Interviewer: The target is an SRPBCC family protein from Actinomycetes: MTADVRVARRVAVPADVAWHVLTDWPAQGSWMPLTRVRVAGPGDGREVGARLEAWTGVGRAGFLDTMVVTAWEPPRRCEVLHTGRLVRGPGIFAVRPVGEADCEVVWEEWLDLPLGVAGRVGWPVVRPLVRAGLSVALRRFAGYAERLHRLR

The starting minibinder is: GINLSQYTEENFDEDDLVDRYPEALLMIGAKFRRAMNALMEAGLAGSPGASEMLFDATMSLLNPDEQKLLKFFVKMAKAMVRREERRARRQ

All structures here, and every verdict on binding, are computed rather than measured.

The binder's Pro22, in helix 2, rests against target Val136. Does P22A favour or disfavour binding?

Designer: It is predicted to disfavour binding, so the starting design remains the running best. The variant cannot be placed reliably on the target, leaving no contacts to interpret. Proline's rigid ring may help position this end of the helix.

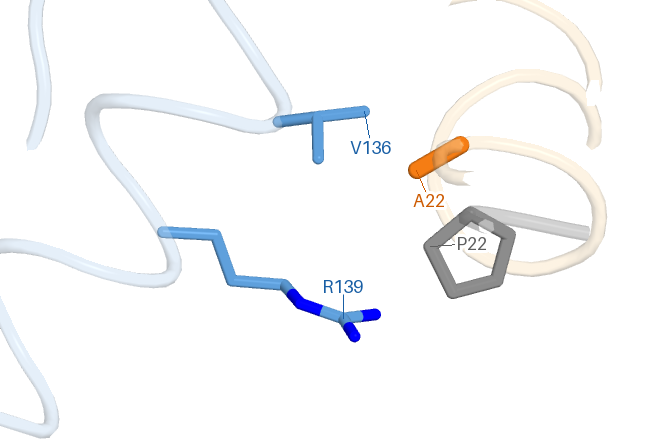
P22A overlaid on the earlier pose near target Val136 and Arg139, with the old side chain gray, the new one orange and target residues blue. Here and below, any dashes link polar atoms that lie close in one sampled model; only those that persist from model to model count as bonds in the text.

Interviewer: Further along helix 2, binder Arg34 touches target Ala61. Is binding enhanced by R34I?

Designer: Yes, greatly enhanced in the prediction, and this becomes the running best. Ile34 lies against target Gly57, Val58, Ala61, Gly62 and Phe63, while binder Asn37 and Val81 gain contacts. A compact, branched hydrophobic side chain probably suits this uncharged strand surface better than arginine.

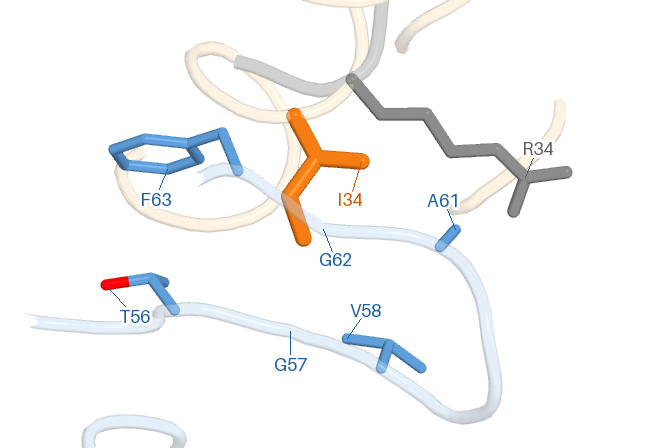
R34I beside target Gly57, Val58, Ala61, Gly62 and Phe63.

Interviewer: In the same helix, binder Arg33 touches target Phe63 and Leu86, and binder Met40 meets target Arg85, Leu86 and Pro114. What's the effect of R33M with M40E?

Designer: Neutral, as modelled, so neither is kept. Met33 has the same partners, while Glu40 trades methionine's packing for a salt bridge to target Arg85. Contacts with target Arg120 also disappear, so gains and losses may cancel.

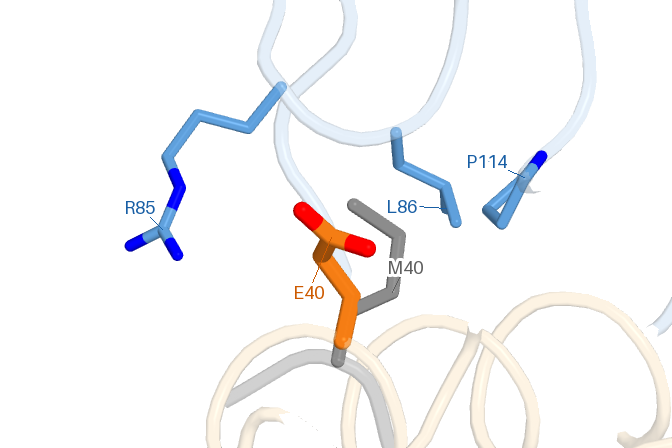
M40E with target Arg85, Leu86 and Pro114.

Interviewer: Binder Leu25, in helix 2, sits on target Ala132, and binder Ala45, in a loop, grazes target Pro114 and Leu115. Would L25Y with A45I compromise the hold?

Designer: Yes, the predicted hold weakens. Tyr25 touches target Leu129 as well as Ala132, and Ile45 settles on target Pro114, but binder Val81 leaves target Arg120. The added bulk may shift the binder, though either swap could be responsible.

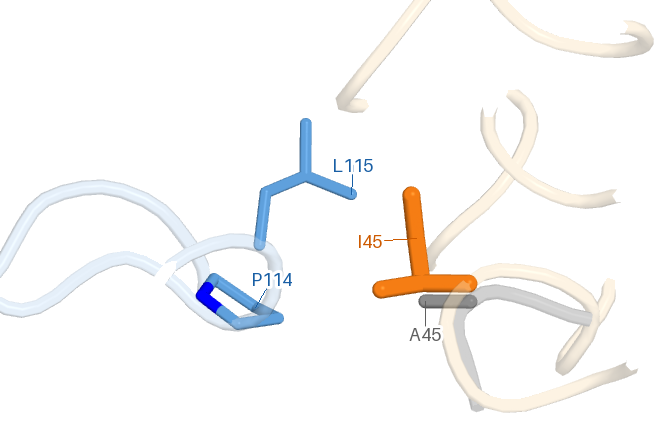
A45I near target Pro114 and Leu115.

Interviewer: Binder Val18, in helix 1, touches target Ala132 and Ser135, and binder Met40 lies against target Arg85, Leu86 and Pro114. What does V18Q with M40W do to affinity?

Designer: It reduces predicted affinity. Gln18 keeps its backbone hydrogen bond to target Arg139 but loses Ser135, and both Trp40 and binder Arg33 lose target Leu86. A polar amide and a bulky ring may each fit poorly where aliphatic side chains sat.

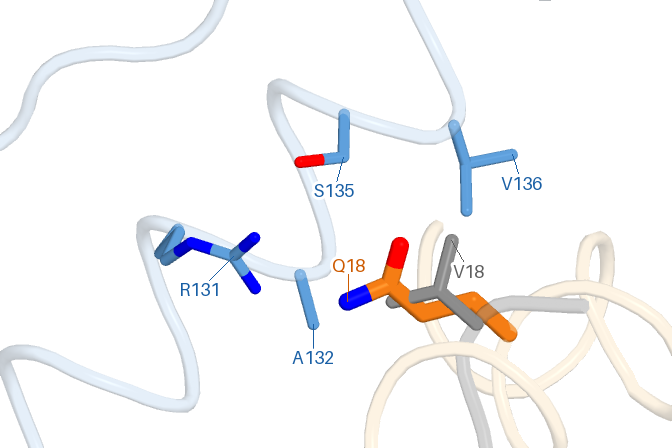
V18Q among target Arg131, Ala132, Ser135 and Val136.

Interviewer: Binder Ala30, in helix 2, skims target Leu34, Thr56 and Phe63, while binder Ile34 covers the strand patch around target Ala61. Does A30E with I34V favour binding?

Designer: The pair is computed to disfavour it. Glu30 reaches target Leu34 and Thr56, but Val34 lets go of target Gly57 and Val58. The cost could come from the shorter side chain, from placing charge on a largely nonpolar surface, or both.

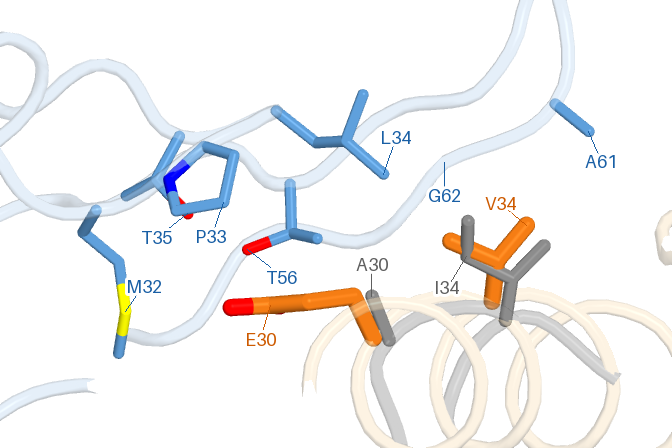
A30E and I34V with target Leu34, Thr56, Ala61 and Gly62.

Interviewer: Binder Asp19, in helix 1, forms a salt bridge with target Arg139, and binder Phe73, in helix 4, leans on target Pro128. Is binding enhanced by D19Q with F73V?

Designer: Yes, by a large predicted margin, making this the running best. Gln19 has no lasting contact, and Val73 touches target Val125. Binder Glu14 gains a salt bridge to target Arg127, and binder Val18 reaches target Pro128. Removing the ring may let helix 1 settle closer, but neither swap is tested alone.

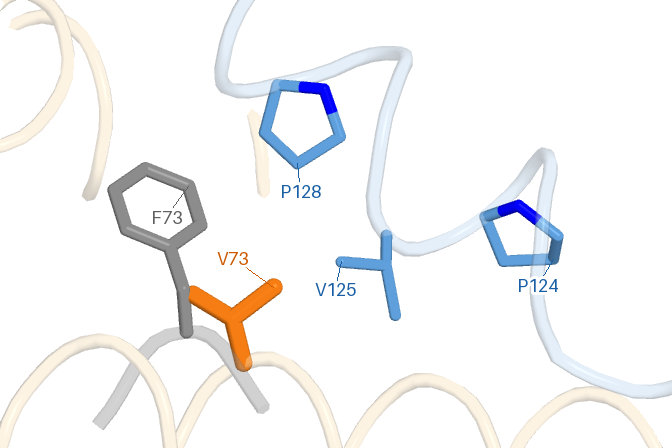
F73V beside target Pro124, Val125 and Pro128.

Interviewer: Binder Arg33 now touches target Phe63, and binder Val81, in helix 4, touches target Arg120. What's the effect of R33A with V81A?

Designer: Negative, in the prediction. Ala33 still meets target Phe63, but Ala81 has no stable partner, and binder Ser51 loses its hydrogen bond to the backbone of target Gly116. Alanine may offer too little surface at one or both positions.

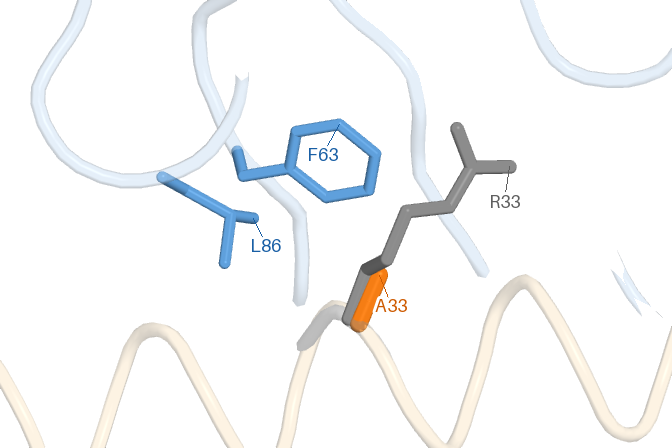
R33A with target Phe63 and Leu86.

Interviewer: Binder Glu14, in helix 1, pairs with target Arg127 and Arg131, and binder Leu25 contacts target Leu129 and Ala132. Would E14Q with L25W compromise the hold?

Designer: Yes, severely, as modelled. Gln14 hydrogen-bonds to the backbone of target Pro128, but the salt bridges are gone. Trp25 finds no new partners for its extra size. Lost charge pairing and crowding are both plausible causes.

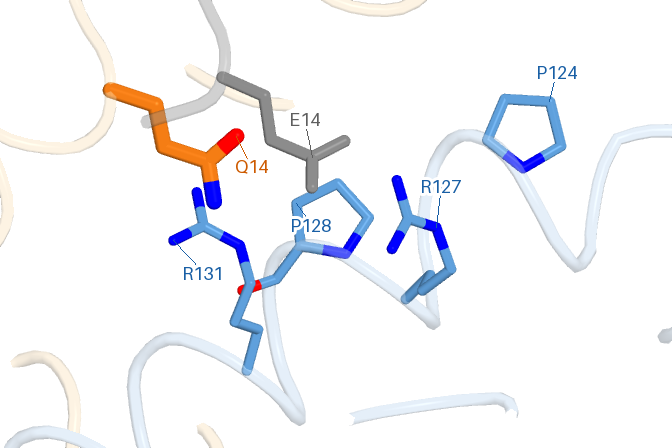
E14Q near target Arg127, Pro128 and Arg131.

Interviewer: Binder Ala30 only brushes target Leu34, Val58 and Phe63, and binder Arg33 rests on that same phenylalanine. What does A30I with R33M do to affinity?

Designer: It raises predicted affinity, and both swaps join the running best. Ile30 contacts target Leu34 and Thr56, Met33 spans target Phe63 and Leu86, and binder Asn37 hydrogen-bonds to the backbone of target Gly62. Fuller hydrophobic coverage probably helps. R33M also appeared in a neutral pair, so its own share is uncertain.

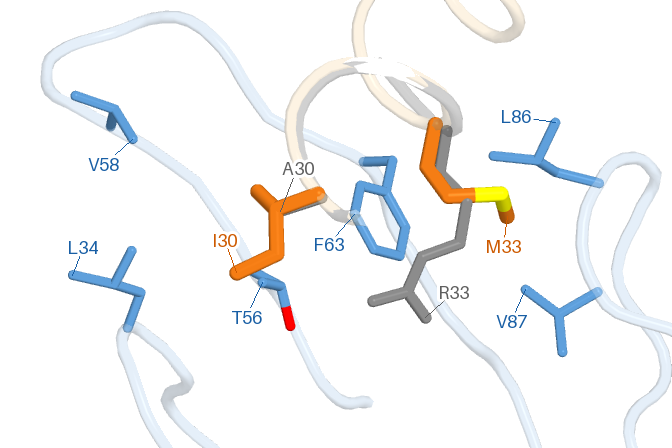
A30I and R33M with target Leu34, Thr56, Phe63 and Leu86.

Interviewer: Binder Leu25 sits against target Leu129 and Ala132, and binder Ile34 against target Ala61 and Gly62. Does L25M with I34L favour or disfavour binding?

Designer: It strongly disfavours predicted binding. Met25 exchanges target Leu129 for Pro128, and the binder's Leu34 retains only target Gly62. Binder Val18 and Glu23 lose contacts too. Both swaps preserve hydrophobicity, which suggests that shape matters at one or both sites.

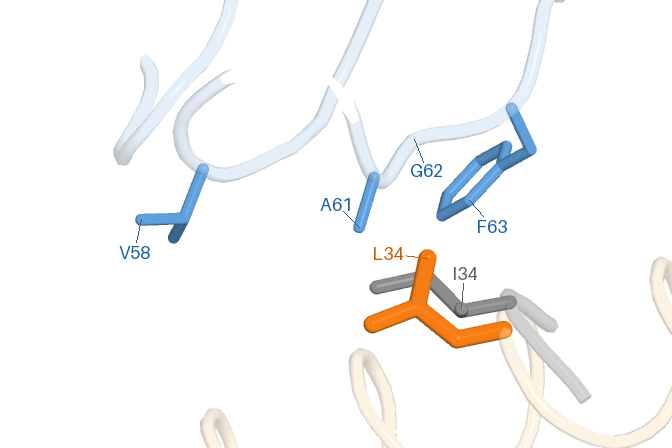
I34L beside target Val58, Ala61, Gly62 and Phe63.

Interviewer: With binder Pro22 on target Val136, and binder Leu25 on target Leu129 and Ala132, is binding enhanced by P22R with L25F?

Designer: No, it is predicted to be sharply diminished. Arg22 brings its positive charge close to target Arg139, which loses its salt bridge to binder Glu23. Phe25 keeps leucine's partners. Repulsion is a likely contributor, though losing proline or adding an aromatic ring may also hurt.

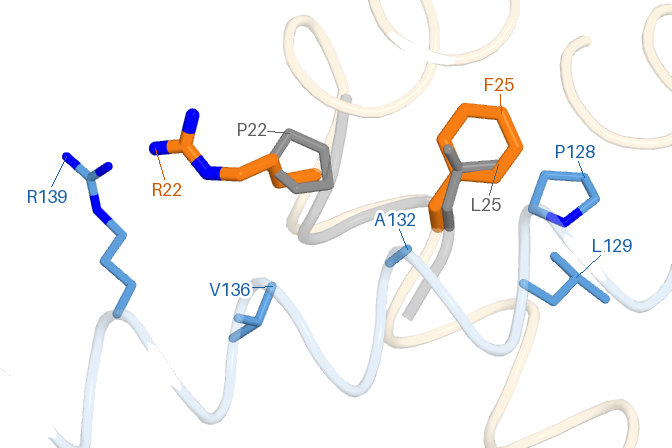
P22R and L25F with target Leu129, Ala132, Val136 and Arg139.

Interviewer: Binder Pro22 again starts on target Val136, and binder Ile30 on target Leu34 and Thr56. What's the effect of P22D with I30T?

Designer: Negative, as computed, even though Asp22 forms a salt bridge with target Arg139. Thr30 loses target Thr56, and binder Asn37 loses its bond to target Gly62. The new charge pairing apparently cannot make up for giving up proline, isoleucine or both.

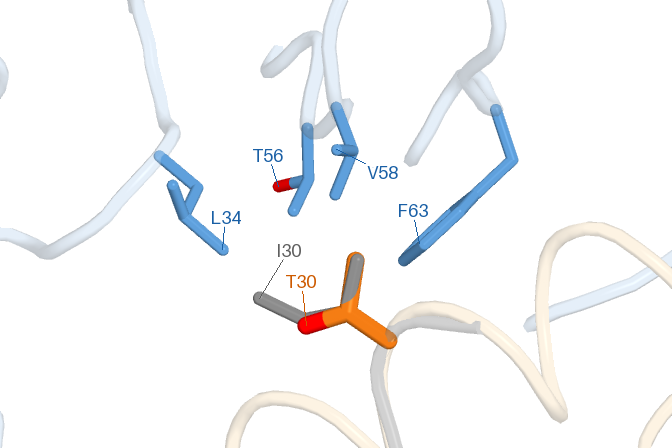
I30T near target Leu34, Thr56, Val58 and Phe63.

Interviewer: In helix 2, binder Glu23 pairs with target Arg139, and binder Leu26 nestles against target Pro33, Gly133 and Val136. Would E23P with L26V compromise the hold?

Designer: Yes, the modelled hold is far weaker. Pro23 makes no consistent contact, Val26 falls short of target Gly133, and binder Glu14 loses its bridge to target Arg131. Lost charge pairing and shorter reach may both count, and another proline could distort the helix.

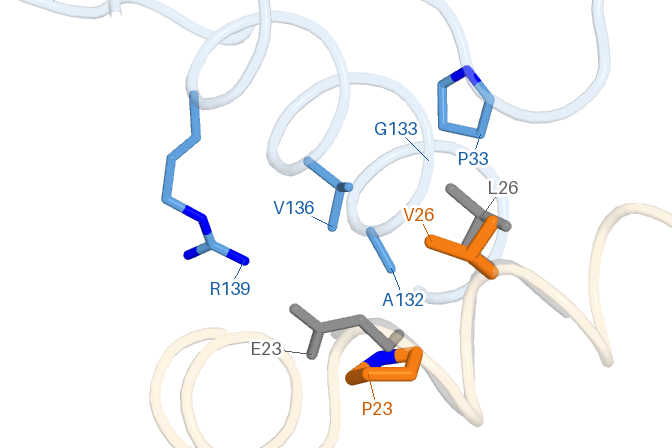
E23P and L26V with target Pro33, Gly133, Val136 and Arg139.

Interviewer: Binder Met36, in helix 2, touches target Leu86, Pro114 and Val117, and binder Ala77, in helix 4, touches target Pro124. What does M36F with A77F do to affinity?

Designer: It greatly reduces expected affinity. Phe36 trades target Val117 for Leu115, and Phe77 stays on target Pro124. These modest contact changes don't explain so large a drop, although the rigid rings may be hard to accommodate.

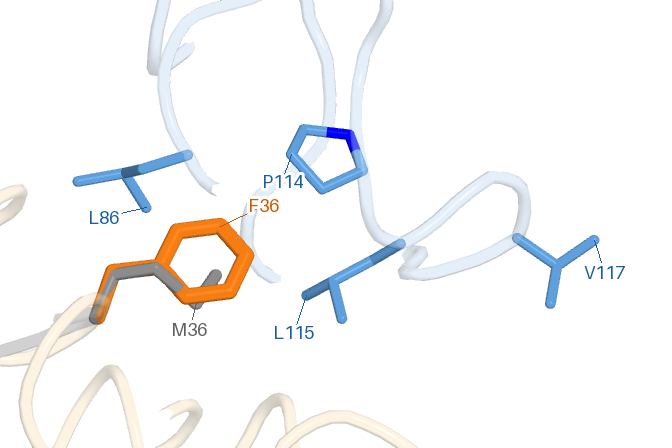
M36F among target Leu86, Pro114, Leu115 and Val117.

Interviewer: Binder Asp56, in helix 3, has no regular target partner, while binder Val81 meets target Arg120 and Val121. Does D56E with V81L favour or disfavour binding?

Designer: Neither, by the prediction, so the running best stands. Glu56 remains unengaged and Leu81 keeps valine's partners, though binder Met40 loses target Leu86. Both positions seem to tolerate a conservative swap.

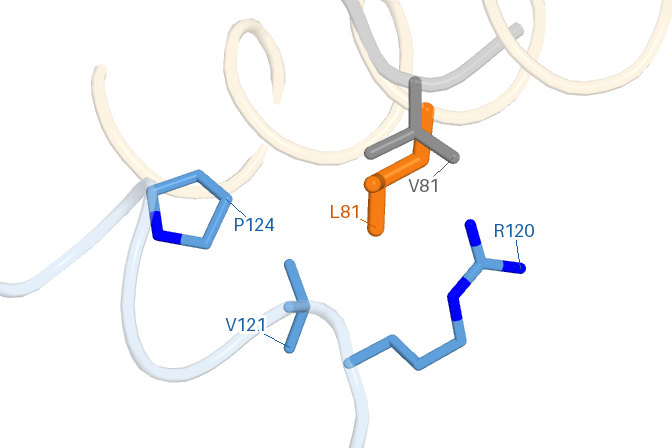
V81L beside target Arg120, Val121 and Pro124.

Interviewer: Binder Phe12, in a loop, makes no persistent target contact, and binder Leu70, in helix 4, just grazes target Val125. Is binding enhanced by F12Y with L70F?

Designer: Yes, predicted binding is enhanced, and both swaps are kept. Tyr12 only brushes target Pro128, and Phe70 still just skims target Val125. Binder Ala77 gains that valine, while binder Met40 loses target Leu86. The contacts don't clearly account for the improvement.

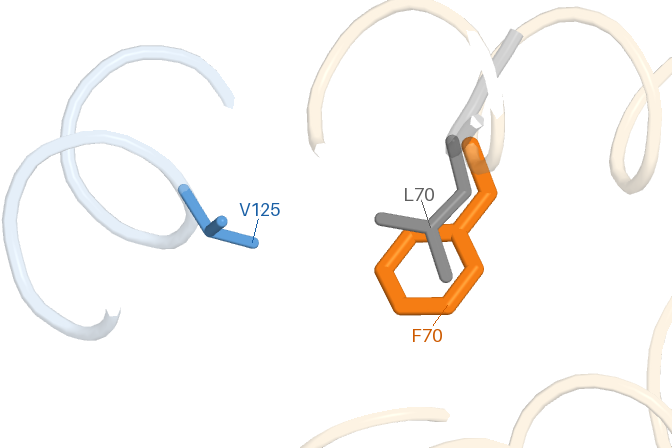
L70F near target Val125.

Interviewer: Which design ranks highest overall?

Designer: The one carrying F12Y, D19Q, A30I, R33M, R34I, L70F and F73V. It is predicted to bind far better than the start, with a confidently modelled interface. Its sequence is: GINLSQYTEENYDEDDLVQRYPEALLMIGIKFMIAMNALMEAGLAGSPGASEMLFDATMSLLNPDEQKLFKFVVKMAKAMVRREERRARRQ

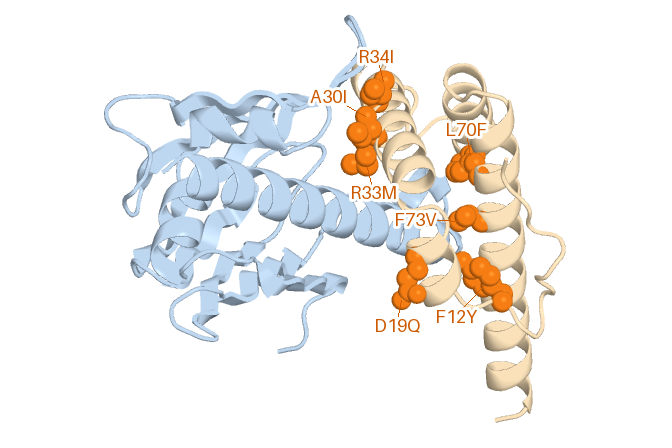
The whole final complex, with the target pale blue, the binder pale orange and side chains that differ from the start as orange spheres.

Interviewer: What does this target want from a binder?

Designer: The predictions favour an aliphatic face on binder helix 2. The clearest case is isoleucine at 34, against target Ala61 and Gly62. Binder Ile30, Met33, Met36 and Met40 extend that face over target Leu34, Phe63, Leu86 and Pro114. Binder Pro22, Leu25 and Leu26 fit along the target helix from Leu129 to Val136.

Around that core, the favoured design sets acids against arginines. Binder Glu14 and Asp15 meet the target's Arg127 and Arg131 patch, binder Glu23 meets target Arg139, and binder Glu84 and Glu85 meet target Arg120. In helix 4, the binder's small Val73, Val74 and Ala77 cover target Val125.

Interviewer: And what should a binder avoid?

Designer: The predictions disfavour variants that replace Pro22 or Leu25, reshape Ile34, shorten Leu26, remove the charge at 14 or 23, or put aromatic rings at 36 and 77. Most of those swaps came in pairs, so individual blame is uncertain. An extra salt bridge is no guarantee either: the variants that add one at binder position 22 or 40 bring no predicted gain, while the one that gives up Asp19's bridge ranks far higher.